Mutating a nanobody against a universal stress protein

The target is a nucleotide-binding universal stress protein of the UspA family, from Selenomonas.

Target sequence: MKNLTRILVPVDSSAGADRAVTLAASLAQATGAVLDVLHVSYFDADTDDEQESWLPASIAGPVGRVGQEALERARKYVPASVTAVYHRRTGIPAEEILGFAAEKQAGLIVIGCRGLGVVEGFLLGSVSQEIVERATVSVVVAR

Starting nanobody, numbered sequentially along the chain: DVQLQASGGGSVQAGGSLRLSCVASQNVGRFVYSGWYRQVPGSQRERVALIFRDYTRVAGSVEGRFTISRDNAKNSIYLQMNNLKPEDSAVYYCRALYRRYYWGQGTQVTVSS

Here is the predicted structure of the unmutated complex.
Amino acid sequence: MKNLTRILVPVDSSAGADRAVTLAASLAQATGAVLDVLHVSYFDADTDDEQESWLPASIAGPVGRVGQEALERARKYVPASVTAVYHRRTGIPAEEILGFAAEKQAGLIVIGCRGLGVVEGFLLGSVSQEIVERATVSVVVAR
Amino acid sequence: DVQLQASGGGSVQAGGSLRLSCVASQNVGRFVYSGWYRQVPGSQRERVALIFRDYTRVAGSVEGRFTISRDNAKNSIYLQMNNLKPEDSAVYYCRALYRRYYWGQGTQVTVSS
Repeated sequence: MKNLTRILVPVDSSAGADRAVTLAASLAQATGAVLDVLHVSYFDADTDDEQESWLPASIAGPVGRVGQEALERARKYVPASVTAVYHRRTGIPAEEILGFAAEKQAGLIVIGCRGLGVVEGFLLGSVSQEIVERATVSVVVAR
Repeated sequence: DVQLQASGGGSVQAGGSLRLSCVASQNVGRFVYSGWYRQVPGSQRERVALIFRDYTRVAGSVEGRFTISRDNAKNSIYLQMNNLKPEDSAVYYCRALYRRYYWGQGTQVTVSS
């Protein structure tokens, strides 16, 4: 049986991401896996600086315009006993998350149920749904 | 891989119009982000227009004169440039986000006074 060595948890600044990090950190602690905390932004500072001035808040907020804030928020839920590495990538969230998982050979992806977008009833956000549909490793949806 | 081909540049007198086109090399369905940028030699590229999902915006310096649009069926992004001014002279580049960011090759716009 192969042991779980890396757990990937994508984050934004949502409550859903908080729950996902909490669960992922607990699993990492229990298994000894390294926790990879990843934030993906649609824009990078080199070519699309000041994205808040170009996009209204209703759009800029959901797309994670403040990547450092999302990662710093996630740190609050990771115990010191867990080895965590924090990452930023630029691109389409689902594509970058899936690509990162393959690149690092993550054994598990932990995502929020409603973490990236508007929540309506029990619907998955579009990023979470795409990850569940396309991932080649186990996915846990934190509720 | 997707390749972007920008075209439609040329020389025009001040007050004239040009329409730039940016065509993807394969059927991509829909770009999440589409933008037009311009660069004068010796300066950094500056964004002049964007589409993000269904939201569009142009830079203040070209507001009322430039319009960005797209045709997903033709895998194309457009920049309609009206009432052109000499300061609009630059190499124009399209940029799009499909699975990753892609840049088009530049197309020169020259506006004479």

All structures and binding effects described here are computed predictions, not measurements.

Trial 1. What do Y33E/Y55W, in the binder's CDR1 and CDR2, do?

Result: Predicted affinity falls, and the starting design remains the running best. Binder Y33 rested against target F43, and binder Y55 against target L55, P56 and I59. The variant has no reliable modelled placement. A charge beside F43 or a bulkier ring at 55 could be responsible.

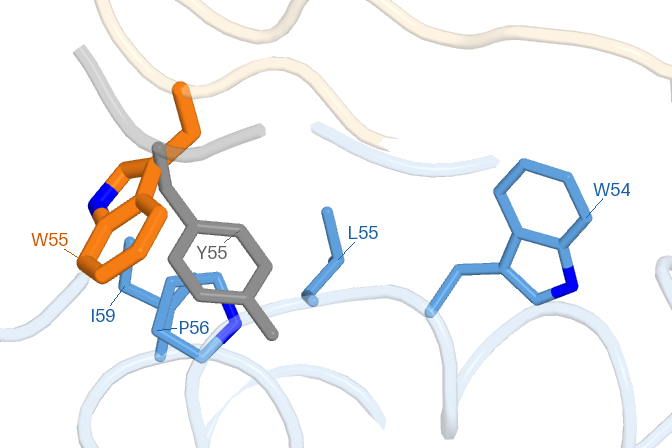
Y55W near target W54, L55, P56 and I59, with the old side chain gray, the new one orange and target residues blue. Dashes in these pictures mark polar contacts in a single prediction; the description keeps to bonds found in a majority of the models.

Trial 2. What happens with R95K in CDR3?

Result: Predicted affinity is essentially unchanged, so R95 stays. The arginine formed a salt bridge with target D48, whereas lysine only grazes target T47. That bridge seems to contribute little.

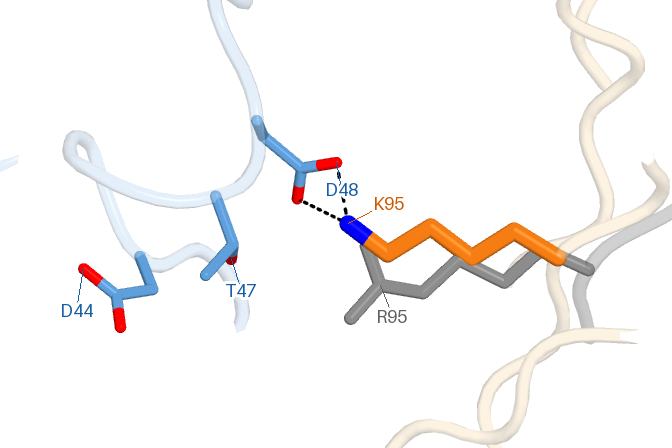
R95K near target D44, T47 and D48.

Trial 3. How do Y33F/R53F, in CDR1 and CDR2, fare?

Result: Predicted affinity rises, making this the running best. Binder F33 keeps the contact with target F43 and adds L55. Binder R53 hydrogen-bonded to target Y42; F53 instead lies against Y42, I92 and L124, greasy loop residues that plausibly suit a nonpolar ring. The binder also shifts, with its R99 reaching target E96 and its R95 losing the bridge to D48. Neither mutation can be credited alone.

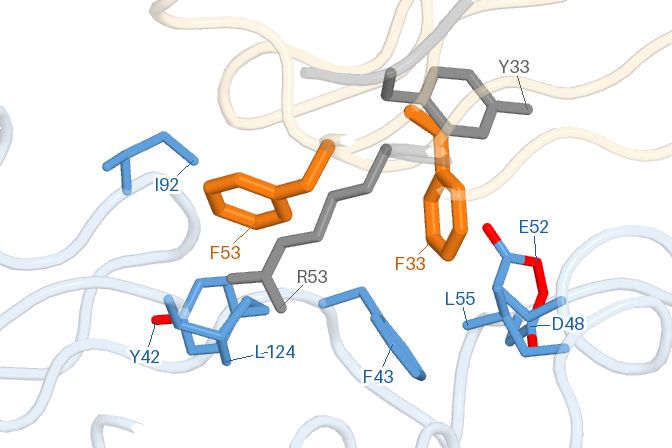
Y33F/R53F near target Y42, F43, L55, I92 and L124.

Trial 4. What is the effect of F52I in CDR2?

Result: Predicted affinity falls, and F52 is kept. Its ring sat against target Y42, L55, I59 and V63, and with isoleucine the binding arrangement becomes uncertain. Isoleucine is also hydrophobic, so the ring's size and flat shape probably matter.

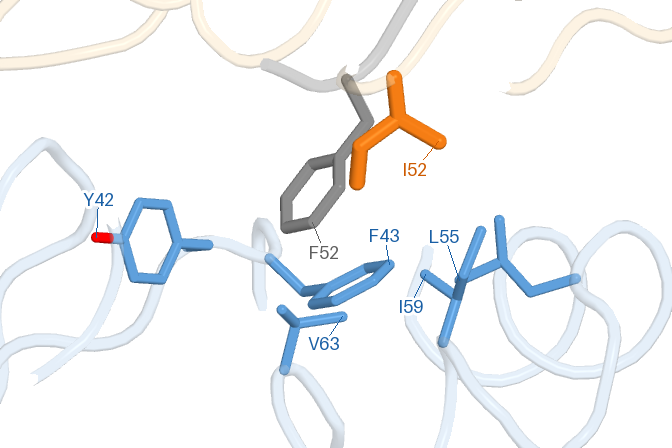
F52I near target Y42, F43, L55, I59 and V63.

Trial 5. What about R57V/R95N, in CDR2 and CDR3?

Result: Predicted affinity falls sharply, and both are discarded. Binder R57 lay along target W54 and hydrogen-bonded to its backbone, while binder R95 only brushed target Q51. No dependable complex emerges. Valine lacks arginine's reach and side-chain donors, making position 57 the likelier cause, though it is not isolated.

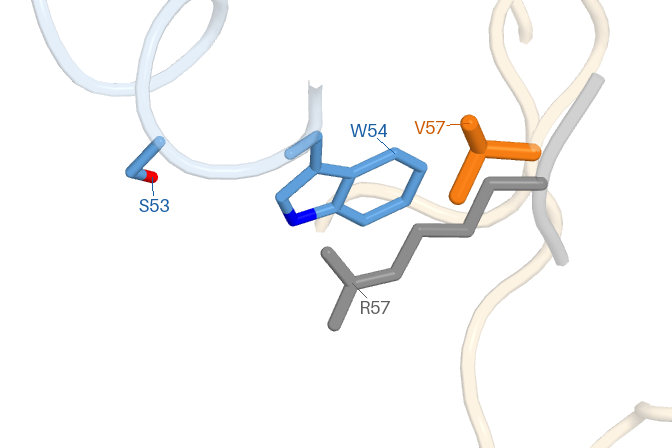
R57V near target S53 and W54.

Trial 6. What follows from Y55E/Y101Q, in CDR2 and CDR3?

Result: There is a large fall in predicted affinity, so both tyrosines stay. Binder Y55 hydrogen-bonded to the backbone of target W54 and covered L55, P56, I59 and F122; binder Y101 just skimmed target D48. The variant cannot be placed with confidence. Glutamate probably suits that nonpolar patch poorly, though Y101Q may contribute.

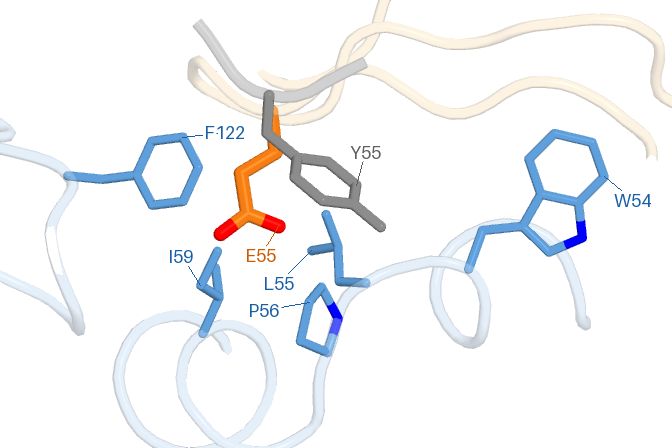
Y55E, laid onto the earlier design's pose, near target W54, L55, P56, I59 and F122.

Trial 7. How does the design respond to F33A/R95Y, in CDR1 and CDR3?

Result: Predicted affinity falls, and the running best stands. Binder F33 touched target F43 and L55, while binder R95 was marginal, near target Q51. The new binding mode is unresolved. Alanine may leave a hydrophobic gap, or tyrosine may fit badly at 95.

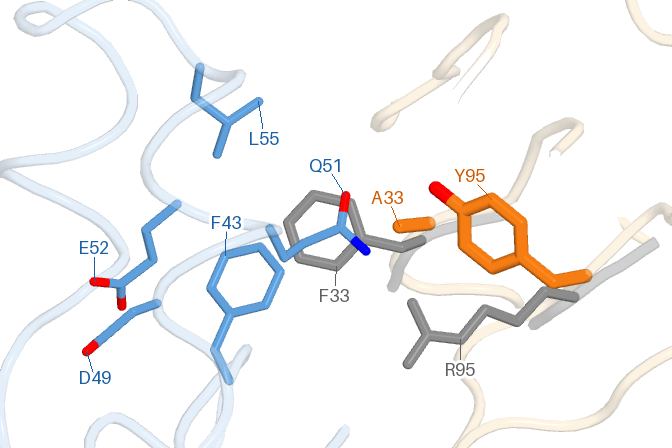
F33A/R95Y near target F43, Q51 and L55.

Trial 8. What do F33Y/S34T in CDR1 change?

Result: Predicted affinity holds about level, and neither is adopted. Binder Y33 keeps target F43 but loses L55, and neither residue at 34 touches the target consistently. The binder shifts, its framework R47 gaining a salt bridge to target D48 as its F53 leaves target I92. Gains and losses may cancel, and either ring seems acceptable at 33.

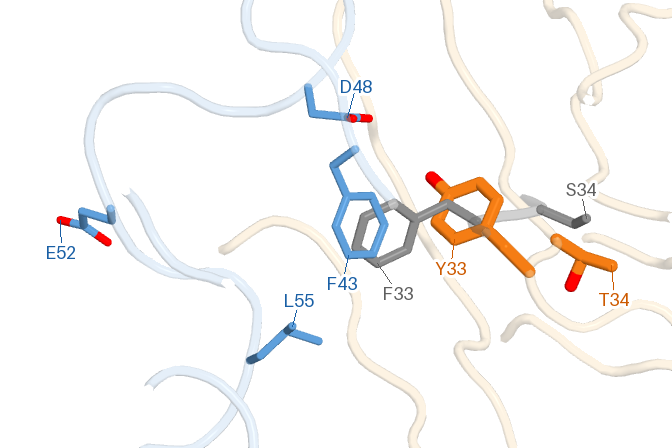
F33Y/S34T near target F43, D48, E52 and L55.

Trial 9. What comes of R30I/R57Y, in CDR1 and CDR2?

Result: Predicted affinity falls steeply, and both are dropped. Binder R30 formed a salt bridge with target E95, and binder R57 held the side chain and backbone of target W54. The variant finds no trustworthy position. Either loss could matter, since each replacement removes a charged, flexible hydrogen-bond donor.

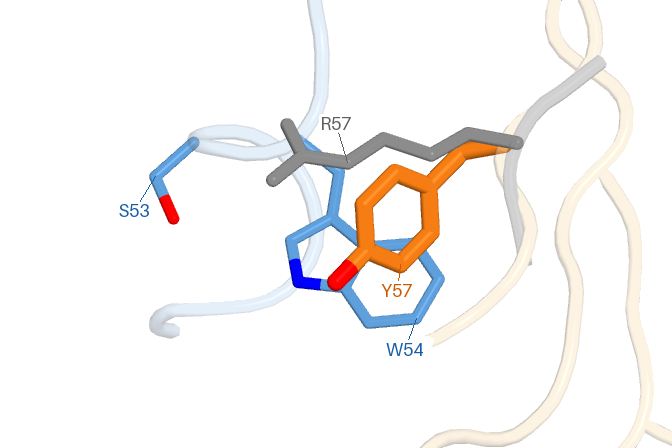
R57Y, laid onto the earlier design's pose, near target S53 and W54.

Trial 10. What does R30V in CDR1 do?

Result: Predicted affinity rises, and V30 joins the running best. The salt bridge to target E95 disappears, and valine makes no lasting contact. Binder F33 and L97 gain target Y42 and binder L50 gains target L55, while binder V32 and F33 lose other contacts. This reshuffling does not clearly explain the gain. The bridge is evidently dispensable, which points toward R57Y as the trouble in trial 9.

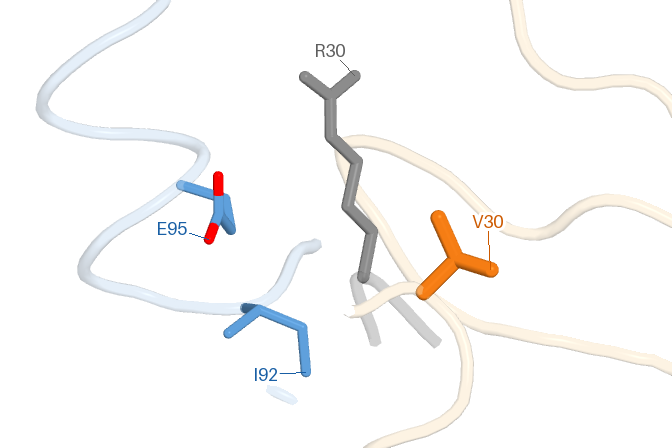
R30V near target I92 and E95.

Trial 11. How do R57I/L97Q, in CDR2 and CDR3, perform?

Result: Predicted affinity falls a long way, and neither is kept. Binder R57 hydrogen-bonded to the backbone of target S53 and W54, and binder L97 nestled against target Y42, T90, G91 and I92. The modelled complex becomes unreliable. Isoleucine's side chain cannot supply those bonds, and glutamine brings polarity to a largely nonpolar contact, so both may hurt.

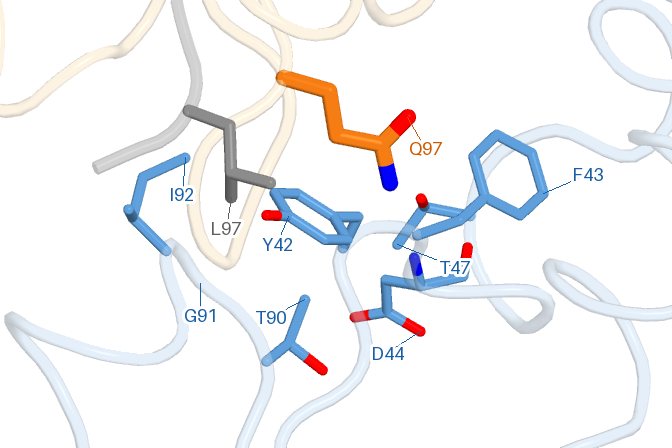
L97Q near target Y42, T90, G91 and I92.

Trial 12. What happens with F52L/Y55I in CDR2?

Result: The fall in predicted affinity is large, so both rings stay. Binder F52 and Y55 together covered target Y42, L55, P56, I59, V63 and F122, with Y55 also bonding to the W54 backbone. No convincing arrangement is found. As in trial 4, smaller aliphatic side chains seem unable to stand in for aromatics here.

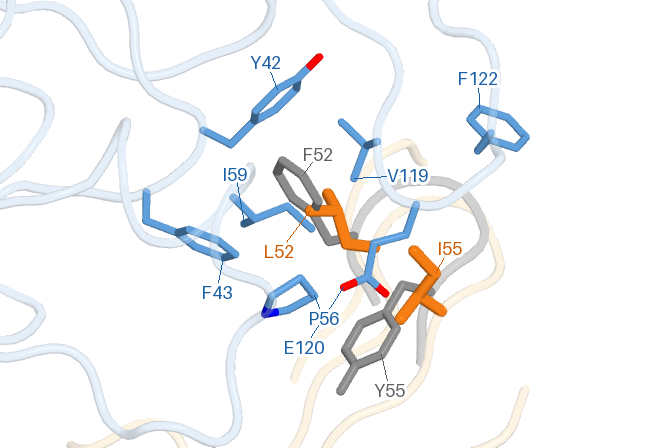
F52L/Y55I near target Y42, F43, P56, I59 and F122.

Trial 13. What is the effect of F52W/Y101F, in CDR2 and CDR3?

Result: Predicted affinity falls heavily, leaving the running best in place. Binder F52 occupied the hydrophobic patch around target L55 and I59, and binder Y101 hydrogen-bonded to target D48 and the Y42 backbone. The variant's placement is doubtful. Tryptophan may be too large, and phenylalanine lacks the bonding hydroxyl; their effects cannot be separated.

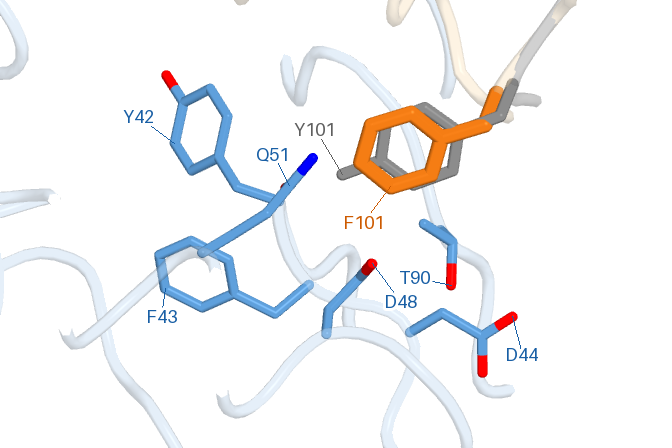
Y101F, laid onto the earlier design's pose, near target Y42, D48 and T90.

Trial 14. What about R99K in CDR3?

Result: Predicted affinity falls, so R99 stays. It lay along the target helix at E95, E96 and G99, forming salt bridges with E96 and E103. Lysine merely touches E96, and binder L97 and F53 lose contacts too. Positive charge alone seems insufficient; arginine's broad guanidinium group is probably better at spanning the glutamates.

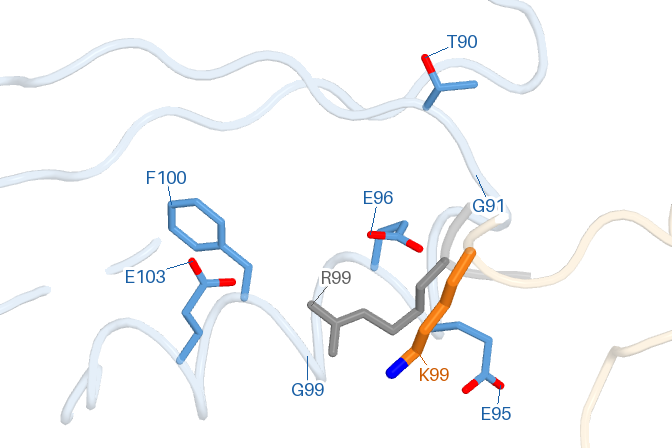
R99K near target E95, E96, G99 and E103.

Trial 15. How does R99Y in CDR3 fare?

Result: Predicted affinity falls sharply, and arginine is retained. Tyrosine still meets target E95, E96 and G99 but forms no salt bridges. Together with the lysine result, this suggests that the acidic helix rewards charge pairing over simple coverage.

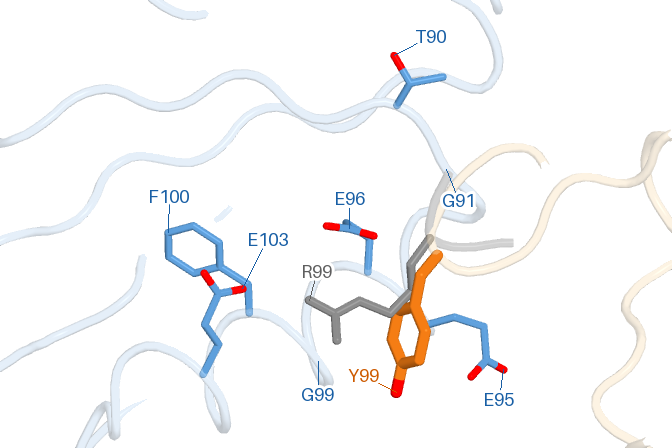
R99Y near target E95, E96, G99 and E103.

Trial 16. What do V32I/R100G, in CDR1 and CDR3, do?

Result: Predicted affinity rises, and both are carried forward. Binder I32 touches target I92, as valine did. Binder R100 hardly reached target T90, whereas G100 makes a backbone-to-backbone hydrogen bond with this strand residue. Glycine's flexibility may allow the closer approach, but the larger side chain at 32 could also help.

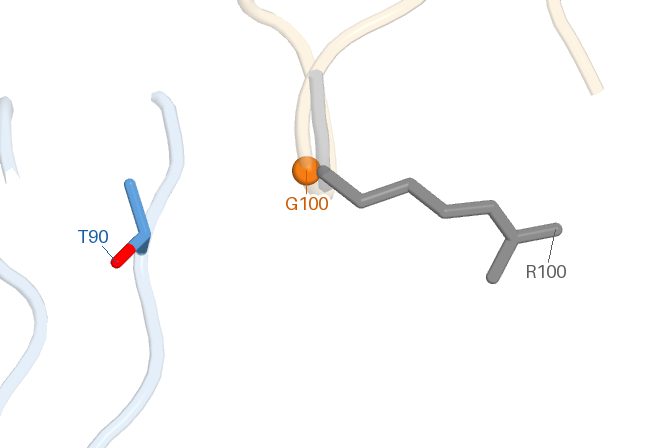
R100G near target T90.

The best design overall carries R30V/V32I/Y33F/R53F/R100G. Its predicted affinity is far above that of the starting design, and its modelled interface is moderately confident.

Final sequence: DVQLQASGGGSVQAGGSLRLSCVASQNVGVFIFSGWYRQVPGSQRERVALIFFDYTRVAGSVEGRFTISRDNAKNSIYLQMNNLKPEDSAVYYCRALYRGYYWGQGTQVTVSS

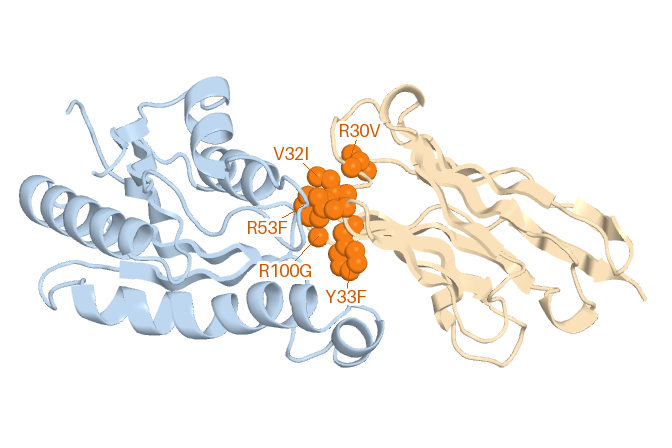
The final complex, with the target pale blue, the binder pale orange and side chains that differ from the start as orange spheres.

What does this target want from a binder? The predictions favor aromatic coverage of its hydrophobic surface: binder F52 and Y55 over target L55 and I59, F53 against target Y42 and L124, and phenylalanine or tyrosine at binder 33 beside target F43. They favor arginine at binder 99 for target E96 and E103, and apparently at binder 57 for target W54 and the nearby backbone. Along target T90 to I92, the best design uses nonpolar I32 and L97, a flexible G100, and Y101, which also bonds to the target Y42 backbone.

The predictions argue against replacing binder F52 or R99, even with similar residues. Changes at binder 55, 57, 97 and 101 also look risky, although each was tried only alongside another mutation. Not every salt bridge deserves protection: those from binder R30 and R95 can go with no loss of predicted affinity.